# Mutating a minibinder against a DUF3568 protein

The target is a DUF3568 family protein from Myxococcota, or possibly one domain of it. Its binding site is a face of β-strands and adjoining loops, mixing nonpolar and charged side chains.

Target sequence: MKRLSLAVAVTIGLGATAPAPAGAKSDKTVVYAVEKVFPAAVRFLRVDEGVKITEKDADAGYVMFELAQDGKTFPGALELVVAESSGRPAVKLVLRIEDRPSYVETAMLERLERKLRAELGSEPPPVKKTEPREEKPPQPTPPTR

Starting binder: NLEGMTAFQLMVALYRLIHRAFRNRSGSEAGRRFRRVAREALEELRAANDSPEEERARIYARLIRELAREERRVRRASQ

Backbone model:
């Protein structure tokens, strides 16, 4: 009996009581070289998402676009920040779309990630980097005579 | 005028200044300085990505003013 009310309250509590922090953005890191990601991201935005690209610069690592929804235009920016993941080239994708809920940004990033996998292949698996053996602590000499 | 602009609007304006600097192919000292200051501004812009919106707006506005001054110096040097 009381568990039915809990399910409703949990849904409201999860969704309604913790608005995204001011200045929130959506980001995702992908393990591909930026030279491969930038043209793929531009194609994704122009072709798959159908947004109007207004400005881009591969060297600065950004793409500005306009998202048209419901007769309105929403400016957006995709940043490609060069990064590294366990010695592999990576890119932190940072997406902001003005005046849209963050789930629009998150969903677009997920579609972009799928597009990147389709065009560039699977990301390499993470290198096992647990416990840096090279910085090994001095092994205690076993008690031998 | 930068007052009243959101952090998003300031970020766009800042990226446009950085873009103009990177496209400036002047071999003069002023041109090289403009591009160098723009690279530094880009790094600061990226470092601010996780900062609160009010802090981002302050940082972006400062960087815009710095780059705009450098751009004016380039224009004067090419006159």

On the binder's first helix, Phe8 lies against target Pro75, Gly76, Ala77, Arg96 and Glu98, while Val12 meets target Met64. Arg16 forms a salt bridge with target Glu55, and His19 hydrogen-bonds to target Asp57. On the second helix, Asn49 hydrogen-bonds to target Glu79 and Arg96.

Each mutant is compared with the baseline, the best design so far. Residues belong to the binder unless marked as the target's. However plausible, all structures and binding effects here are computed, not measured.

## p.Tyr15Phe + p.Gln79Arg

Problem: What follows from removing a hydroxyl and adding a terminal arginine?

Solution: Predicted affinity increases greatly, and both mutations enter the baseline. Phe15 gives up tyrosine's hydrogen bond to target Glu79 but still rests against target Tyr62, Met64 and Glu79. Position 79 makes no lasting contact before or after, so Phe15 is the likelier cause, though neither mutation is tested alone.

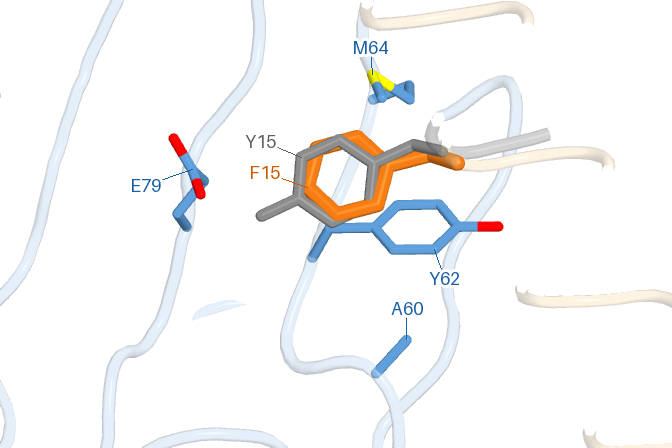
p.Tyr15Phe, with the old side chain gray, the new one orange, and target Tyr62, Met64 and Glu79 blue. In every panel, a dashed line is a polar contact in that particular model; the text goes by what most predictions agree on, which may be fewer bonds.

## p.Arg46Met + p.Arg56Leu

Problem: What if two arginines become nonpolar?

Solution: The mutant is predicted to bind far worse, with no reliable placement. In the baseline, Arg46 and Arg56 hydrogen-bond to the target backbone at Ala60 and Gly23, respectively. Losing those bonds may outweigh relieving repulsion between Arg56 and target Arg96.

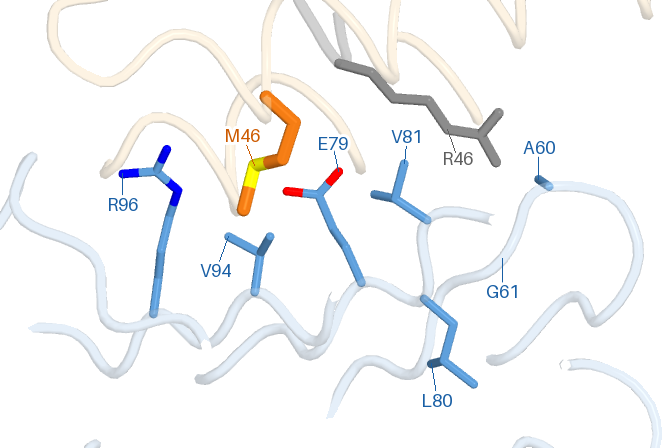
p.Arg46Met, overlaid on the baseline pose, near target Ala60 and Val81.

## p.Phe15Pro

Problem: How does proline fare at position 15?

Solution: Predicted affinity decreases sharply, and the binding mode becomes uncertain. Proline removes the ring lying against target Tyr62, Met64 and Glu79 and, lacking a backbone amide hydrogen, probably disrupts the first helix.

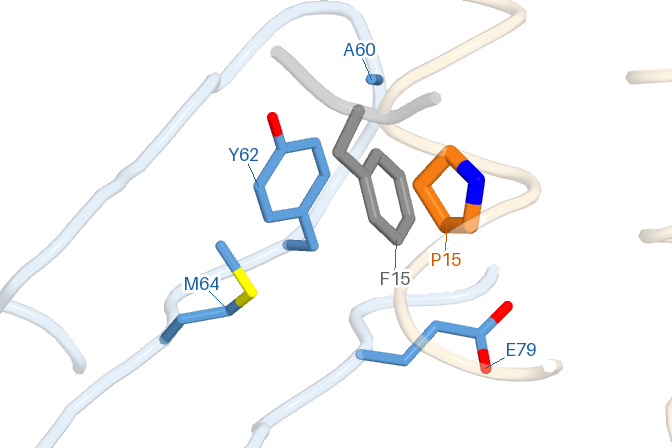
p.Phe15Pro beside target Tyr62, Met64 and Glu79.

## p.Leu42Ile

Problem: Does moving a side chain's branch point matter?

Solution: The modelled interface deteriorates greatly. Both isomers touch target Ala60, but Asn49 loses its hydrogen bond to target Glu79 and its backbone bond to target Arg96. Branching nearer the backbone may nudge the second helix.

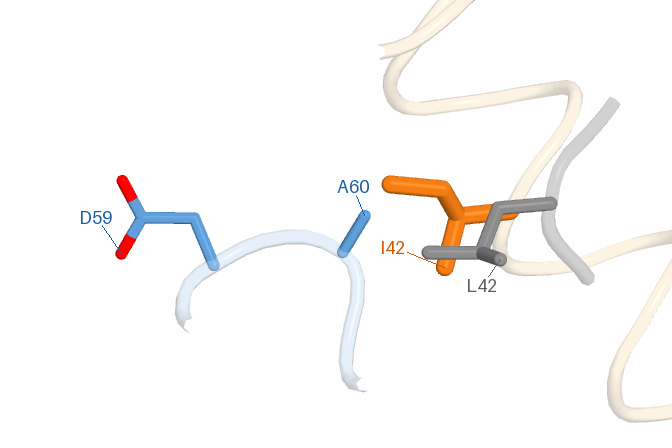
p.Leu42Ile beside target Asp59 and Ala60.

## p.Phe22Val

Problem: What happens when valine replaces the ring at position 22?

Solution: Predicted binding is far worse. Phe22 covers the target loop at Asp59 and Ala60, whereas valine, apparently too short, makes no sustained contact.

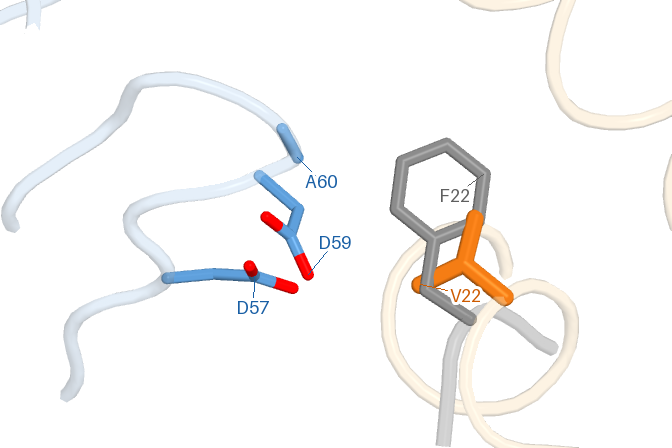
p.Phe22Val near target Asp57, Asp59 and Ala60.

## p.Phe15Tyr + p.Phe22Arg

Problem: What if both phenylalanines become polar partners for the target's acids?

Solution: Predicted affinity decreases steeply. Tyr15 regains its hydrogen bond to target Glu79, and Arg22 forms a salt bridge with target Asp59, but no longer covers target Ala60. The new polar bonds may not repay the cost of shedding water.

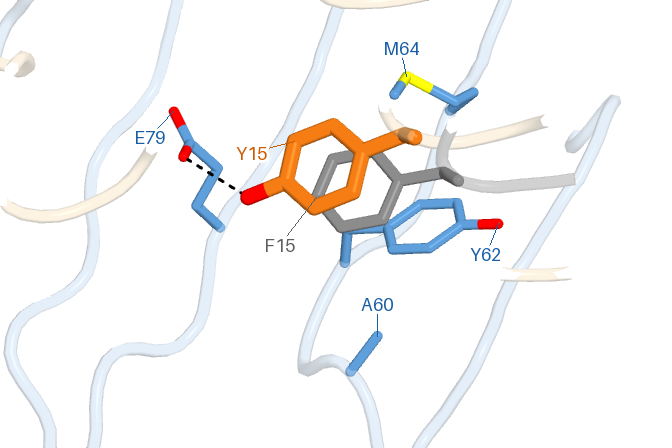
p.Phe15Tyr beside target Tyr62, Met64 and Glu79.

## p.Leu42Tyr + p.Asn49Thr

Problem: How do tyrosine and threonine suit the second helix?

Solution: The modelled interface deteriorates severely, leaving no dependable pose. Tyrosine may crowd target Ala60, and threonine may fall short of Asn49's partners, target Glu79 and Arg96. Either could be responsible.

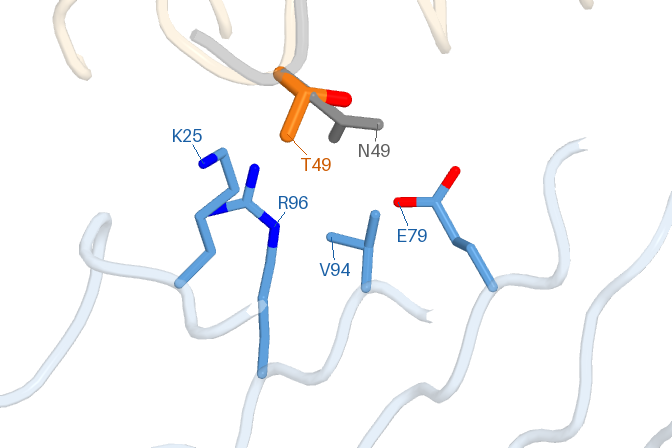
p.Asn49Thr, overlaid on the baseline pose, near target Glu79 and Arg96.

## p.Phe15Leu + p.Asn49Trp

Problem: What if one position loses a ring while another turns aromatic?

Solution: This pair is predicted to bind much worse and cannot be placed with confidence. Leucine offers less flat surface to target Tyr62 and Met64, while bulky tryptophan probably cannot reproduce Asn49's hydrogen bonds.

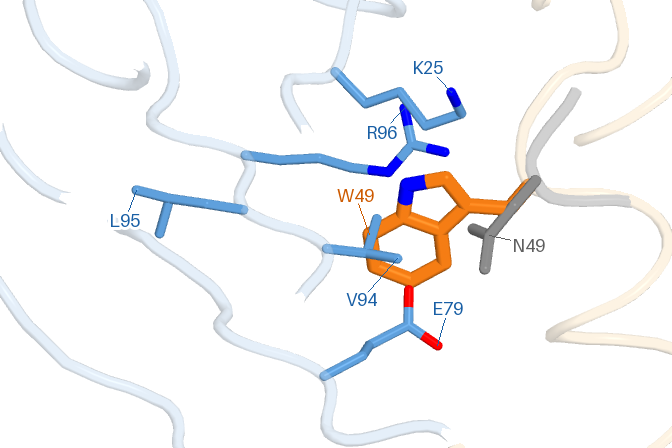
p.Asn49Trp, overlaid on the baseline pose, near target Glu79, Val94 and Arg96.

## p.Phe22His + p.Asp50Gln

Problem: What comes of a more polar ring and one less negative charge?

Solution: Predicted affinity decreases greatly, and the pose is unresolved. Histidine may cover target Ala60 less well, and glutamine cannot keep Asp50's salt bridge to target Lys25. Their effects cannot be separated.

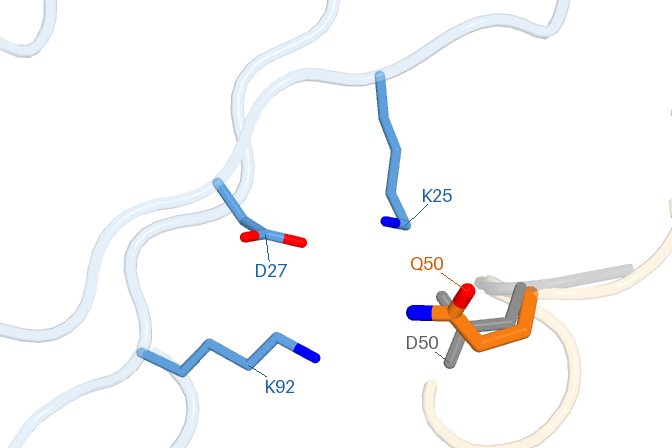
p.Asp50Gln, overlaid on the baseline pose, near target Lys25, Asp27 and Lys92.

## p.Ile18Met

Problem: How does a flexible side chain fare at the interface's edge?

Solution: The mutant is predicted to bind worse. Ile18 only grazes target Ala60; methionine finds no regular partner, and Phe22 loses contact with target Asp59. Ile18 may help position that ring, one helical turn away.

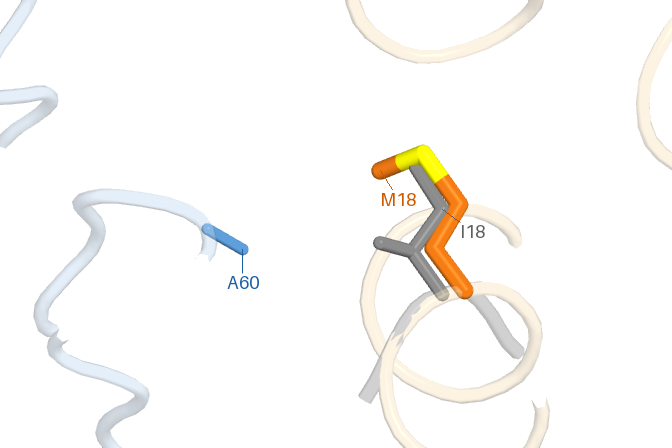
p.Ile18Met near target Ala60.

## p.Ile18Leu + p.Asn49Gln

Problem: What do two conservative mutations do together?

Solution: The modelled interface deteriorates sharply. Leu18 makes no consistent contact. Gln49 keeps the backbone bond to target Arg96 but loses the side-chain bonds to target Glu79 and Arg96, suggesting that an extra methylene misplaces the amide. Leu18 may also contribute.

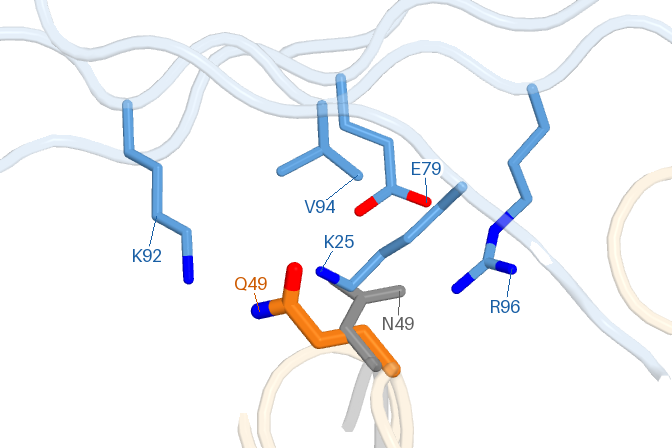
p.Asn49Gln among target Lys25, Glu79 and Arg96.

## p.Phe15Ile

Problem: How does a branched nonpolar side chain compare with Phe15?

Solution: Predicted binding is much worse. Isoleucine still meets target Tyr62 and Met64 but misses target Glu79. The binder shifts and Phe22 leaves target Asp59, so the ring's shape may help seat the helix.

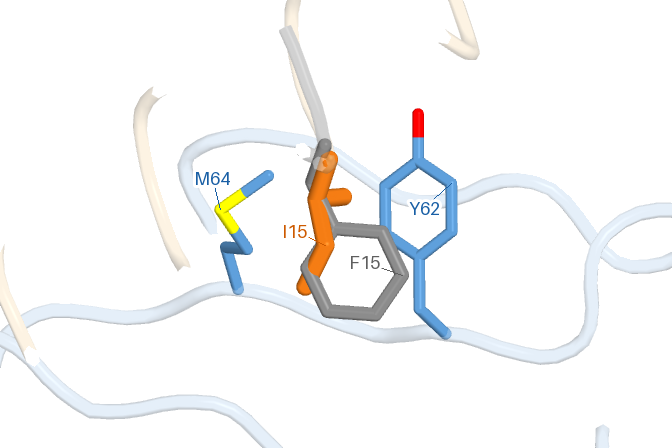
p.Phe15Ile beside target Tyr62 and Met64, with the baseline overlaid on the mutant's pose.

## p.Met11Phe

Problem: What does a ring at position 11 bring?

Solution: Predicted affinity decreases greatly. Phe11 keeps methionine's contact with target Arg96 and adds target Ala77, while Arg46 gains a salt bridge to target Glu79. However, Arg16 and Phe22 lose some packing, and Asn49 loses its backbone bond to target Arg96. The added bulk may unsettle the wider fit.

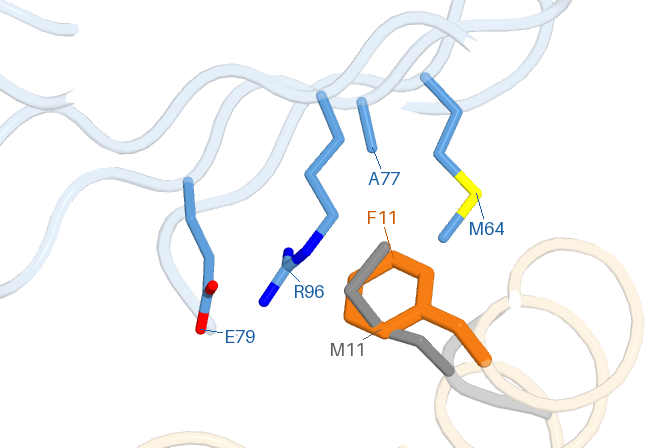
p.Met11Phe beside target Ala77 and Arg96.

## p.Arg46Gln

Problem: What if position 46 becomes neutral but stays polar?

Solution: The modelled interface improves, and Gln46 joins the baseline. It still touches target Val81 but drops the hydrogen bond to target Ala60, while Asp50 gains a salt bridge to target Lys92. The shorter side chain may let the helix settle. Losing that hydrogen bond is therefore unlikely, by itself, to explain p.Arg46Met + p.Arg56Leu.

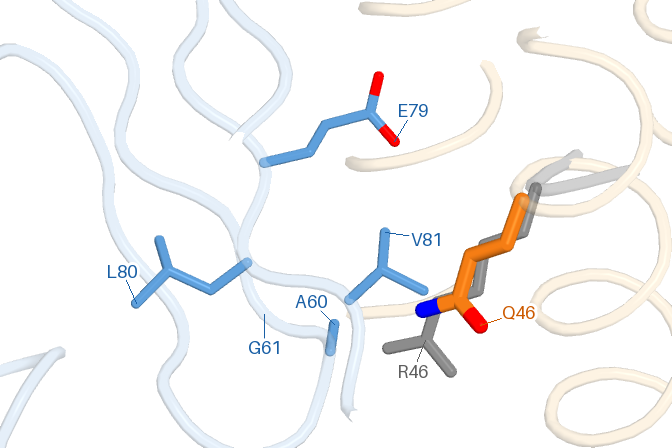
p.Arg46Gln near target Ala60, Glu79 and Val81.

## p.Asp50Met

Problem: What happens when an acid lying between opposite charges turns nonpolar?

Solution: Predicted affinity decreases. Methionine rests against target Asp27, removing a like-charge pairing, but the salt bridge to target Lys92 disappears, as does Asn49's hydrogen bond to target Arg96. Those losses seem to outweigh the relief.

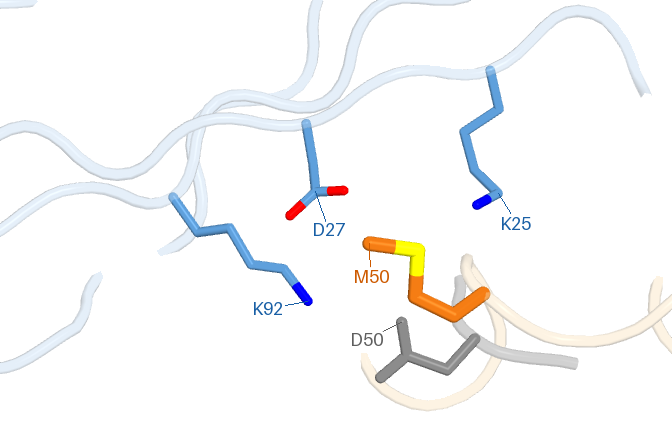
p.Asp50Met among target Lys25, Asp27 and Lys92.

## p.Phe8Pro + p.Asp50Gly

Problem: How do a rigid residue and a flexible one fare together?

Solution: The mutant is predicted to bind far worse, without a convincing pose. Proline removes Phe8's broad contact around target Gly76, and glycine cannot pair with target Lys92. Either may also disturb its helix.

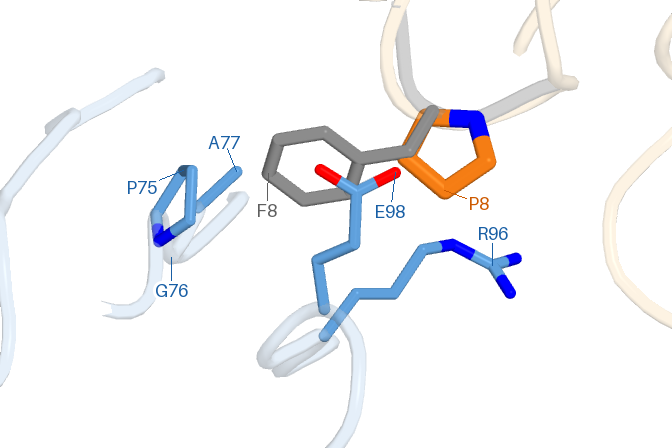
p.Phe8Pro, overlaid on the baseline pose, near target Pro75, Gly76 and Ala77.

## p.Phe8Glu + p.Leu45Arg

Problem: What if two nonpolar residues become charged?

Solution: The modelled interface deteriorates greatly, and placement is uncertain. Glu8 would put an acid near target Glu98 in place of a ring. Leu45 only brushes target Glu79, and any attraction Arg45 adds there appears insufficient. Neither effect is isolated.

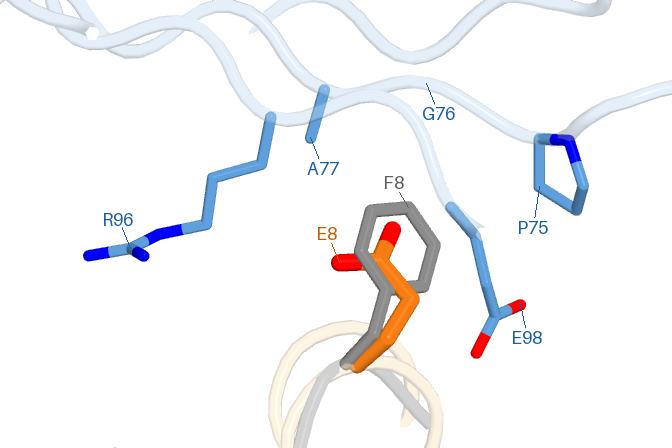
p.Phe8Glu, overlaid on the baseline pose, near target Ala77, Arg96 and Glu98.

## The resulting design and the target's preferences

The best design carries p.Tyr15Phe + p.Arg46Gln + p.Gln79Arg. It is predicted to bind far better than the start, with a confidently modelled interface.

Final sequence: NLEGMTAFQLMVALFRLIHRAFRNRSGSEAGRRFRRVAREALEELQAANDSPEEERARIYARLIRELAREERRVRRASR

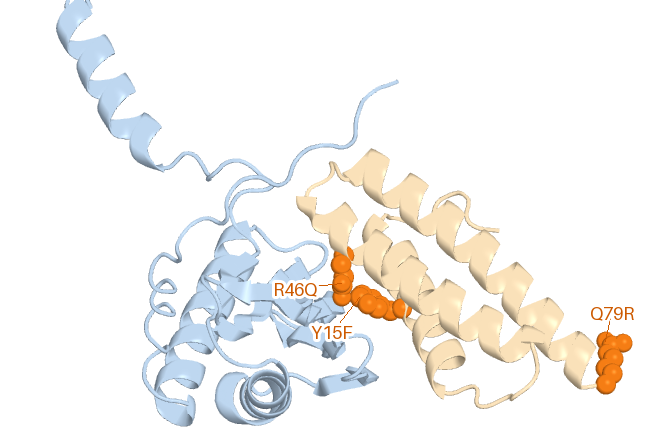
The final complex, with the target pale blue, the binder pale orange and side chains differing from the start as orange spheres.

The predictions favor phenylalanine at position 15, against target Tyr62 and Met64, and at 22, over target Asp59 and Ala60. They also support Phe8, though it changes only in paired mutations. Around these rings, Met11, Ile18 and Leu42 each outperform the nonpolar alternative tried.

Among polar positions, the predictions favor glutamine at 46 beside target Val81, an acid at 50 facing target Lys92 and, again from paired mutations, a short amide at 49 bridging target Glu79 and Arg96. They argue against proline in the first helix, extra bulk at 11, branching near the backbone at 42, and trading the aromatic contacts for smaller or charged side chains.